Engineer: This site on an Oceanospirillaceae cytochrome c mixes two chemistries: glycines leave helix surface exposed, while lysines and an arginine surround it with positive charge. How does a 67-residue minibinder accommodate both?

Target: MEKFIKAALCATVLATTVSPVMAEDFPFEDQIEGRQGYFQMVKFNMGVLGAMAKGERDYDAKLAQAIADNLKNAALMDNALMWPKGSDMDAEGLSGKTKAKAAIWQEGSDIGEKHENWVAAVNTMAENAGQGVDALRGAIGPLGKSCKACHKEYKAK

Starting binder: LPLLNLPKSDDEDDRDFMWYLIGEMVFHLTAGASPEEMDALFDEMMAEADSPVEREAVRAARAQYHA

Co-folded model of the target and the binder:
């Protein structure tokens, strides 16, 4: 018994991966946790650039470029499967599980345009982050604007 | 552009706003904005501020610009 677990590490991993999917505590738990994890990684990387822009961290061109490249790679991810209709904060069983507003999925939602604005801001940062602190500072404006614009409309405080 | 003495905050919306403020200041200053144009920018940013920290950030940036 124990030798199969220790000797068959891949088989042990497969058995554990089946169990968690069947034991979700609330609707869309995997999707909600997935998108929340994605945003935590994005916020961390933007935070490094923001600290340099504010002078809270010393500017480092190589580091700034590497962090901007991380954001560019994140912007290339197709996250659509983590955003199913009905996974908003007002849905049954989701109170306190997500801050995503139902407005995201409603008629007239401009979340697609706001996402494109963020992608454009990331691309501008990737062109400028390694070119000096003043270039980084100029490029962080559209990032801050795009993040706030989306959160103001689609995220509960 | 010298070190900006902006307020600290753990709130992500406050941080996003301060980044937006920094970028707007840099853009206008490098474009040769007059003191009147900079004051107009600060008025616009104040109108967009949604929290006490965001409003304090605009006040701090304005004060530092005129110092």
């Amino acid at each position: 018994m124990e030798k199969f677990i220790k000797a068959a590490l891949c088989a042990t991993v497969l058995a554990t991966t089946v169990s968690p999917v069947m034991a979700e505590d609330f609707p869309f738990e995997d999707q909600i946790e997935g998108r929340q994890g994605y945003f935590q990684m994005v916020k961390f990387n933007m935070g490094v650039l923001g600290a340099m822009a504010k002078g809270e961290r010393d500017y480092d061109a190589k580091l700034a470029q590497a962090i901007a490249d991380n954001l560019k790679n994140a912007a290339l991810m197709d996250n659509a499967l983590m955003w199913p209709k009905g996974s908003d904060m007002d849905a049954e069983g989701l109170s306190g599980k997500t801050k995503a507003k139902a407005a995201i999925w409603q008629e007239g939602s401009d979340i697609g345009e706001k996402h494109e604005n963020w992608v454009a801001a990331v691309n501008t940062m990737a062109e400028n982050a390694g070119q000096g602190v003043d270039a980084l500072r100029g490029a962080i404006g559209p990032l801050g604007k795009s993040c706030k614009a989306c959160h103001k409309e689609y995220k509960a405080k | 552009l010298p070190l900006l003495n902006l307020p600290k905050s753990d709130d992500e919306d406050d941080r996003d706003f301060m980044w937006y403020l920094i970028g707007e200041m840099v853009f206008h200053l490098t474009a040769g904005a007059s003191p009147e144009e900079m004051d107009a920018l600060f008025d616009e940013m104040m109108a967009e501020a949604d929290s006490p920290v965001e409003r304090e950030a605009v006040r701090a940036a304005r004060a530092q610009y005129h110092a």

Analyst: It lays its first helix across the site, with loops and its third helix reaching the edges. Structures and outcomes here are all computed by a model, not measured. Each step is compared with the template, the best design so far.

Engineer: Start with Glu12Lys+Arg15Gln. The binder's Glu12 forms salt bridges with target Lys43 and Lys155, while Arg15 grazes Gly47. Is binding predicted to be enhanced?

Analyst: No, predicted binding is reduced, so the template stays. Lys12 still leans on Lys43, but both bridges disappear, and Gln15 finds no lasting contact. Putting a positive charge among lysines probably costs attraction.

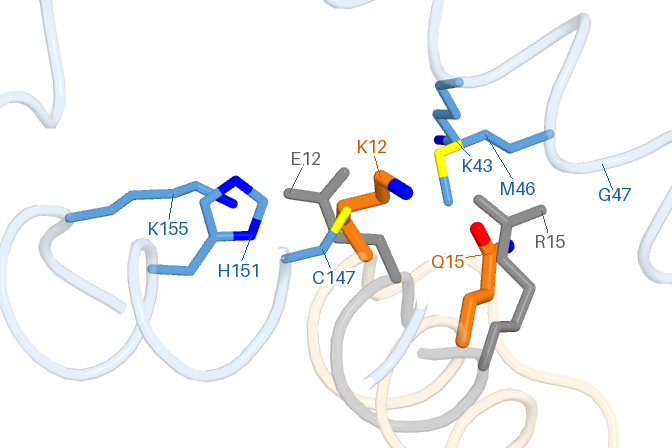
Glu12Lys+Arg15Gln near target Lys43, Gly47 and Lys155, with old side chains gray, new ones orange and target residues blue. In every panel, a dashed line is a polar contact in that particular model; the text follows the consensus of the predictions, so the two can differ.

Engineer: In the binder's opening loop, Lys8 pairs with target Glu56; on its first helix, Val26 rests against Arg137 and Gly138. Should Lys8Pro+Val26Met stick better?

Analyst: No, modelled binding stays roughly where it was, and so does the template. Pro8 loses the bridge, while Met26 extends to target Asp134. Either both changes matter little or they cancel.

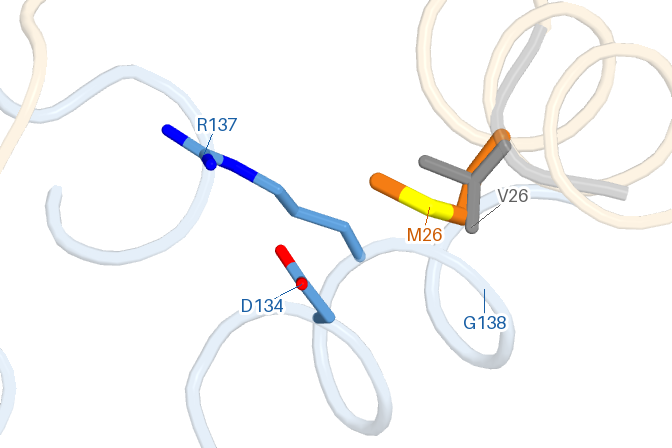
Val26Met beside target Asp134, Arg137 and Gly138.

Engineer: Is Leu4Glu+Glu54Ala favourable? The binder's Leu4 brushes target Lys54, and its Glu54, on the third helix, bridges to target Lys148.

Analyst: It is predicted to be unfavourable and is dropped. Glu4 gains a backbone hydrogen bond with Lys54 and touches Gly55, but Ala54 loses its bridge, and binder Asp50 loses Lys152. The lost charge pairs may outweigh the gains.

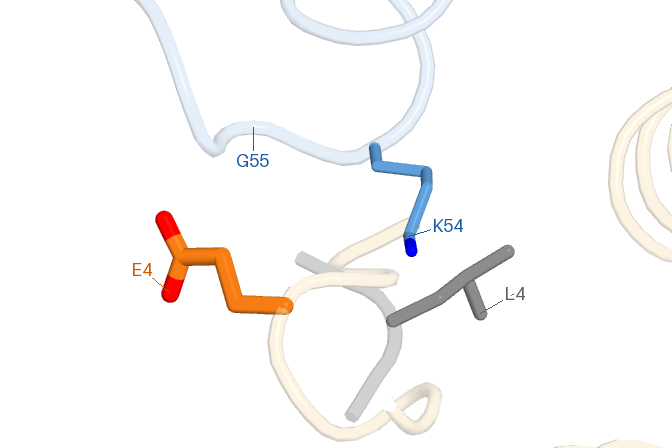
Leu4Glu beside target Lys54 and Gly55.

Engineer: The binder's Pro7 has a backbone hydrogen bond to target Lys54, and Trp19 covers Met46, Gly47, Gly50, Ile140 and Gly144. Tighter or looser after Pro7Asp+Trp19Tyr?

Analyst: Far looser in the prediction, with no reliable placement of the binder, so the template holds. A more flexible loop or a smaller ring could be responsible; this pair cannot separate them.

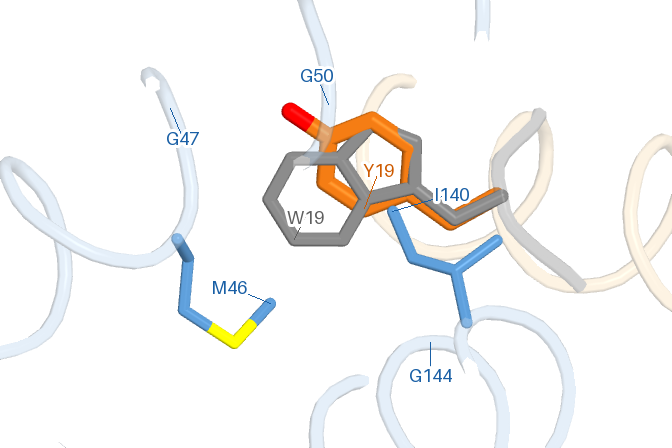
Trp19Tyr among target Met46, Gly47, Gly50, Ile140 and Gly144.

Engineer: Summarise the consequence of Tyr20Lys+Asp50Glu. The binder's Tyr20 lies against target Gly144 and Lys145, and its loop residue Asp50 bridges to Lys148 and Lys152.

Analyst: Greatly reduced predicted binding, and neither mutation is kept. The complex is too uncertain to read contacts from. Lys20 would bring positive charge toward Lys145, and the longer Glu50 might misplace its carboxylate.

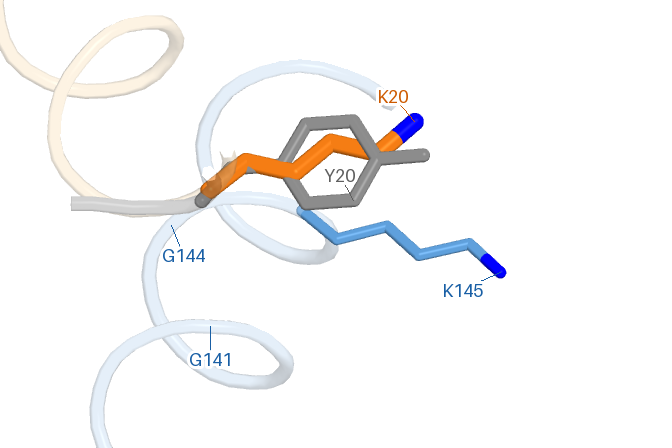
Tyr20Lys near target Gly141, Gly144 and Lys145.

Engineer: Suppose Pro2His+Trp19Tyr goes in. The binder's Pro2 just reaches target Arg137, and Trp19 still covers the patch around Met46. What happens?

Analyst: Binding is expected to improve, and this becomes the template. His2 only skims Arg137, while Tyr19 retains Met46, Gly50 and Ile140 but gives up Gly47 and Gly144. Those contacts don't explain the gain. Tyrosine evidently can fit here, which casts suspicion on Pro7Asp in the earlier pair.

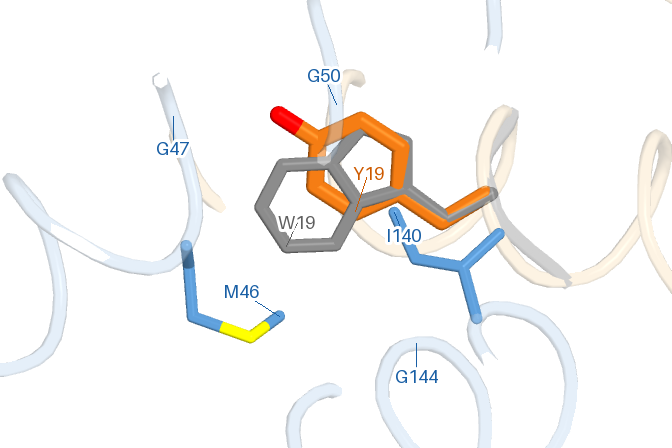
Trp19Tyr with target Met46, Gly47, Gly50, Ile140 and Gly144.

Engineer: Does Phe17Arg+Glu54Gln enhance predicted binding? Both binder residues meet target Lys148, Phe17 by packing and Glu54 through its salt bridge.

Analyst: No, it sharply reduces predicted binding, leaving no dependable pose, and is discarded. Adding a positive charge while removing a negative one plausibly makes the binder inhospitable to Lys148.

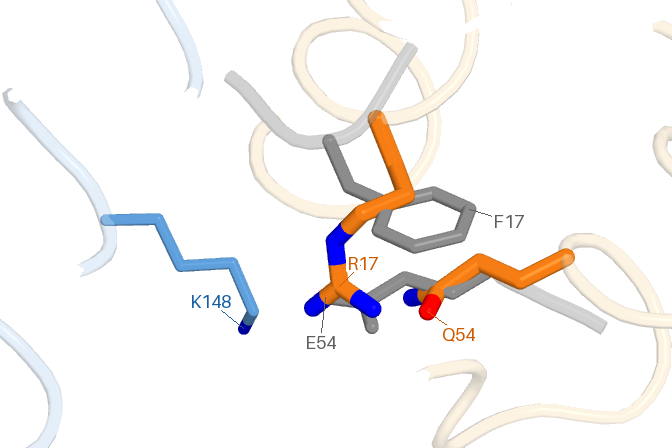
Phe17Arg+Glu54Gln around target Lys148.

Engineer: In this template, Leu1 lightly touches target Asp134 and Arg137, and Ile22 sits against Lys54 and Arg137. Should Leu1Ala+Ile22Trp stick better?

Analyst: No, modelled binding is much worse, and the template stands. The binder has no convincing position. Tryptophan may be too bulky for the space isoleucine fills, though shortening Leu1 could contribute.

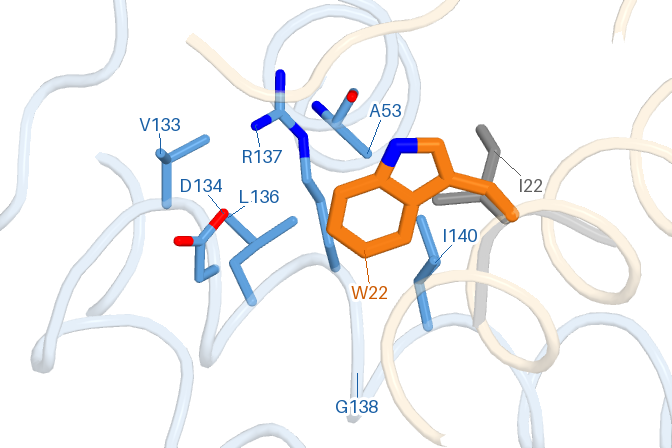
Ile22Trp laid onto the earlier design's pose, near target Ala53, Arg137 and Ile140.

Engineer: Is Lys8His+Asp50Tyr a favourable change? Binder Lys8 pairs with target Glu56, and Asp50 with Lys148 and Lys152.

Analyst: Unfavourable, by prediction, so it isn't carried forward. His8 hardly reaches Glu56, and Tyr50 only grazes target Lys157. Since the Lys8 bridge went earlier without evident net cost, losing Asp50 is the likelier cause.

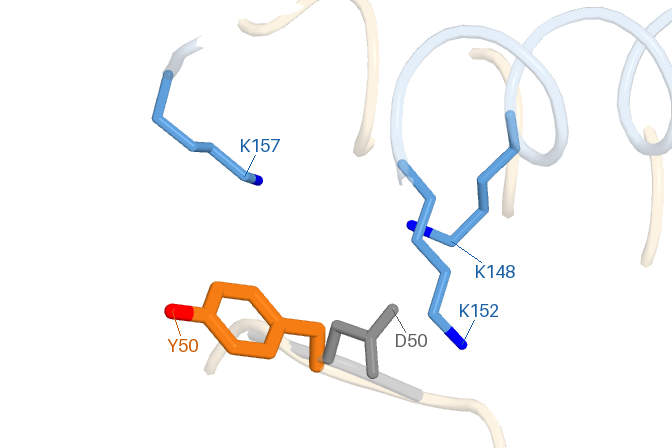
Asp50Tyr near target Lys148, Lys152 and Lys157.

Engineer: Tighter or looser after Leu1Glu+Glu12Lys? Binder Leu1 skims target Asp134 and Arg137, while Glu12 now touches His151 and bridges to Lys155.

Analyst: Much looser in the model, so the template remains. Glu1 holds no stable contact, and Lys12 lies against Lys43 with no bridge. Both pairs containing Glu12Lys lose ground, suggesting that this charge reversal is poorly suited here.

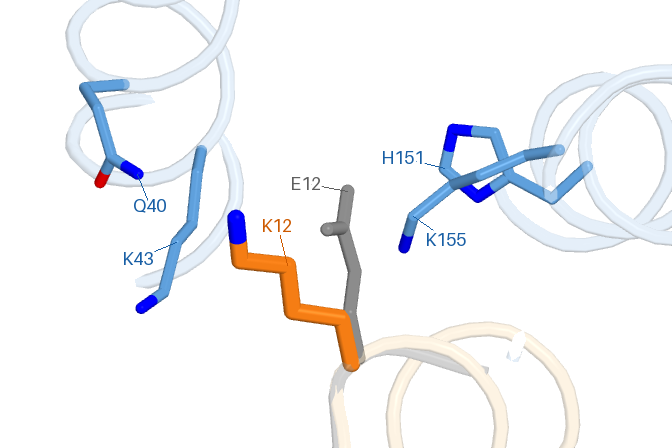
Glu12Lys among target Gln40, Lys43, His151 and Lys155.

Engineer: Summarise the effect of Phe17Tyr+Glu48Leu. Binder Phe17 packs against target Lys148, which Glu48, on the second helix, only brushes.

Analyst: Reduced predicted binding, with no change of template. Both new residues pack against Lys148, Leu48 adds a backbone hydrogen bond to Lys152, and binder Asp13 switches from Lys157 to Lys155. These contacts don't account for the decline, though removing an acid near lysines might.

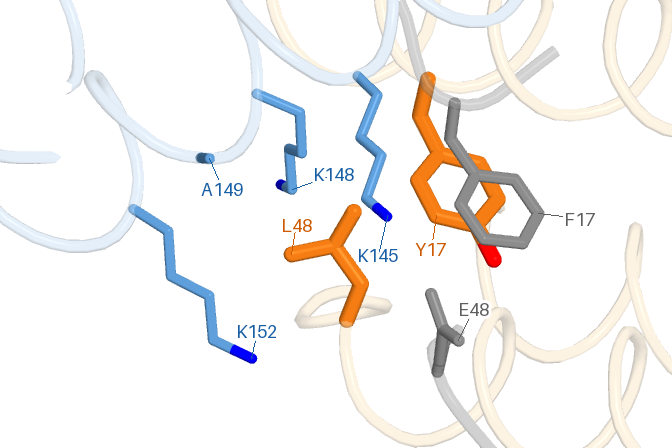
Glu48Leu+Phe17Tyr near target Lys145, Lys148 and Lys152.

Engineer: Suppose Leu6Ile+Lys8Asp is introduced. Binder Leu6 has no persistent target contact, and Lys8 has its bridge to Glu56.

Analyst: Binding would probably weaken, according to the model, so the pair is set aside. Ile6 remains out of contact. Asp8 bridges to target Lys54 but sits close to Glu56, where repulsion may outweigh the new attraction.

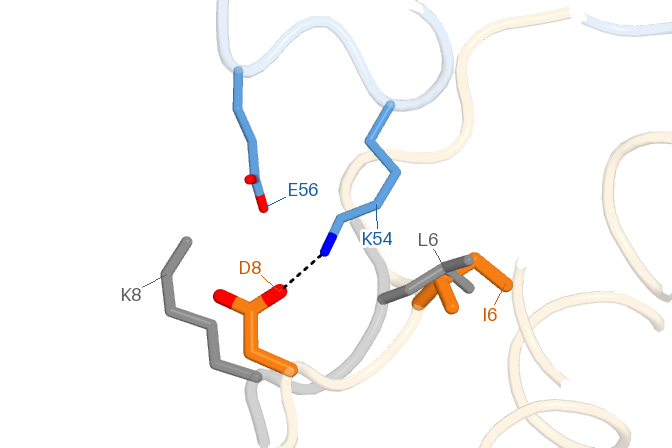
Lys8Asp+Leu6Ile near target Lys54 and Glu56.

Engineer: Does Leu1Gln+Glu54Arg enhance predicted binding? Binder Leu1 is at the fringe by target Asp134 and Arg137, and Glu54 pairs with Lys148.

Analyst: No, predicted binding falls steeply, with no trustworthy pose, and the template stays. Arg54 would probably repel Lys148. Every replacement of binder Glu54 accompanies a loss, but so does every replacement of Leu1, and neither is changed alone.

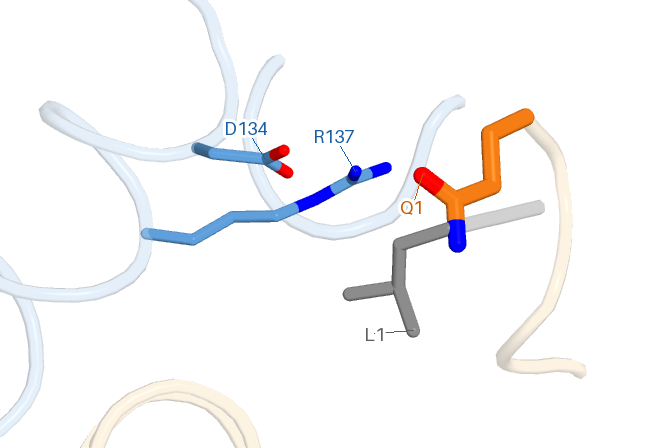
Leu1Gln laid onto the earlier design's pose, beside target Asp134 and Arg137.

Engineer: Should Tyr20Glu+Asp50Ile stick better? Binder Tyr20 rests on target Lys145, and Asp50 bridges to Lys148 and Lys152.

Analyst: No, computed binding is worse, and it isn't adopted. Glu20 keeps Lys145, and both it and binder Glu48 bridge to Lys148. However, Ile50 loses contact, and the bridges from binder Lys8 and Glu54 vanish. New charge pairs apparently don't make up for what is lost.

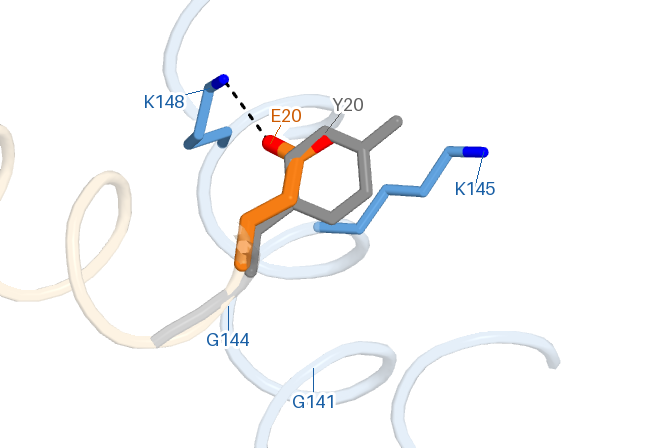
Tyr20Glu near target Gly144, Lys145 and Lys148.

Engineer: Is Leu3His+Asp16Leu favourable? Binder Leu3 touches target Gly55, and Asp16 sits against Gly144 and Cys147.

Analyst: Yes, the prediction is favourable, and it becomes the template. His3 keeps Gly55 and hydrogen bonds to its backbone, while Leu16 covers Gly144, Cys147 and also Lys148. Leucine probably suits this mostly nonpolar spot better than a carboxylate, which is costly to strip of water, though either mutation could supply the gain.

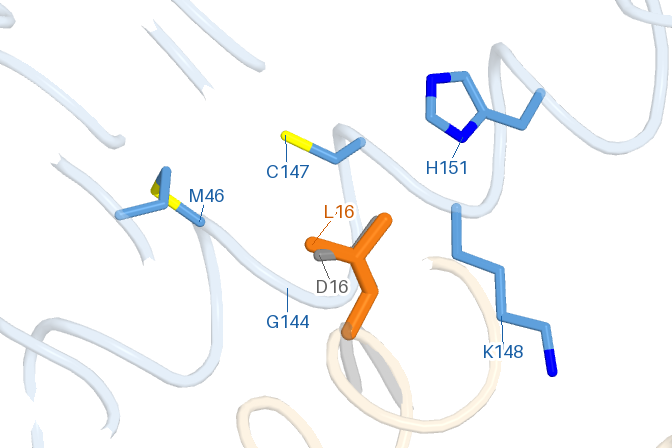
Asp16Leu beside target Gly144, Cys147, Lys148 and His151.

Engineer: Tighter or looser after Val26Ala+Phe27Asp? Binder Val26 meets target Arg137 and Gly138, while Phe27 makes no consistent target contact.

Analyst: Tighter in the model, so both are carried forward. Ala26 keeps Arg137, Asp27 grazes Gly138, and binder Leu4 gains a backbone hydrogen bond with target Lys54, although Lys8 now lies near that like charge. Less bulk may let the helix settle, and extra negative charge may suit the basic surface, but the contacts leave the cause unclear.

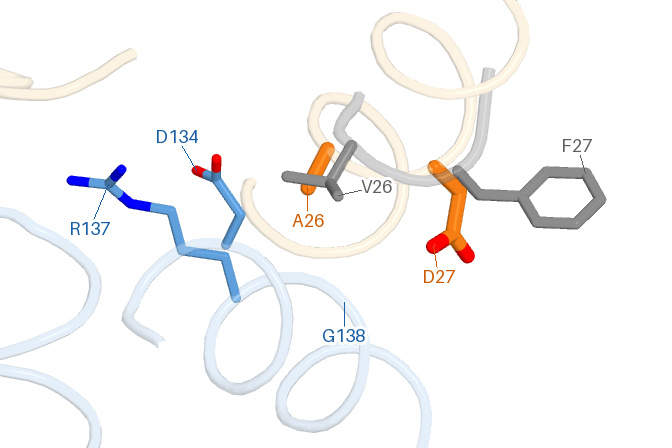
Val26Ala+Phe27Asp near target Asp134, Arg137 and Gly138.

Engineer: Which design is best overall?

Analyst: This last template, carrying Pro2His+Leu3His+Asp16Leu+Trp19Tyr+Val26Ala+Phe27Asp. It is predicted to bind far better than the start, with a confidently modelled interface.

Final binder: LHHLNLPKSDDEDDRLFMYYLIGEMADHLTAGASPEEMDALFDEMMAEADSPVEREAVRAARAQYHA

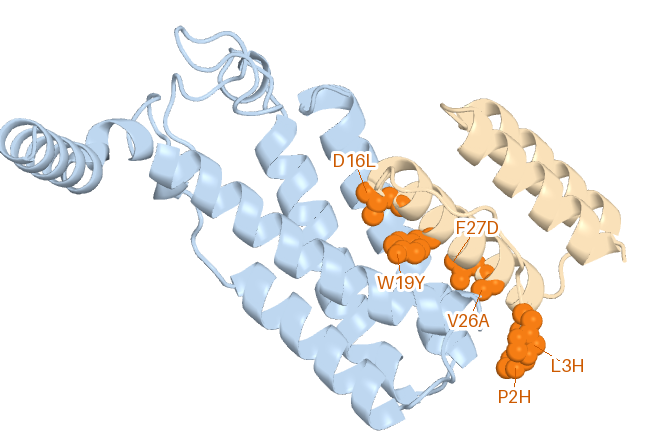
The whole final complex, with the target pale blue, the binder pale orange and side chains that differ from the start as orange spheres.

Engineer: So what does this target want from a binder?

Analyst: The predictions favour a nonpolar helix face bordered by acids, though paired mutations make individual assignments tentative. On that face, they favour leucine at 16 against target Gly144 and Cys147, aromatics at 19 over Met46 and Ile140 and at 20 against Lys145, and isoleucine at 22 by Lys54 and Arg137. Phe17 is best retained, and a small residue at 26 works alongside Asp27.

At the border, they favour keeping binder Asp50 and Glu54 for target Lys148 and Lys152, and Glu12 and Asp13 near Lys43 and Lys155. The opening loop, with Leu1, Pro7 and histidines at 2 and 3, supplies backbone hydrogen bonds to Arg137 and Lys54.

They argue against positive charge at binder positions 12, 17, 20 or 54, a bulky ring at 22, and an acid at 8 beside target Glu56. Even on this basic surface, each acid needs the right neighbours.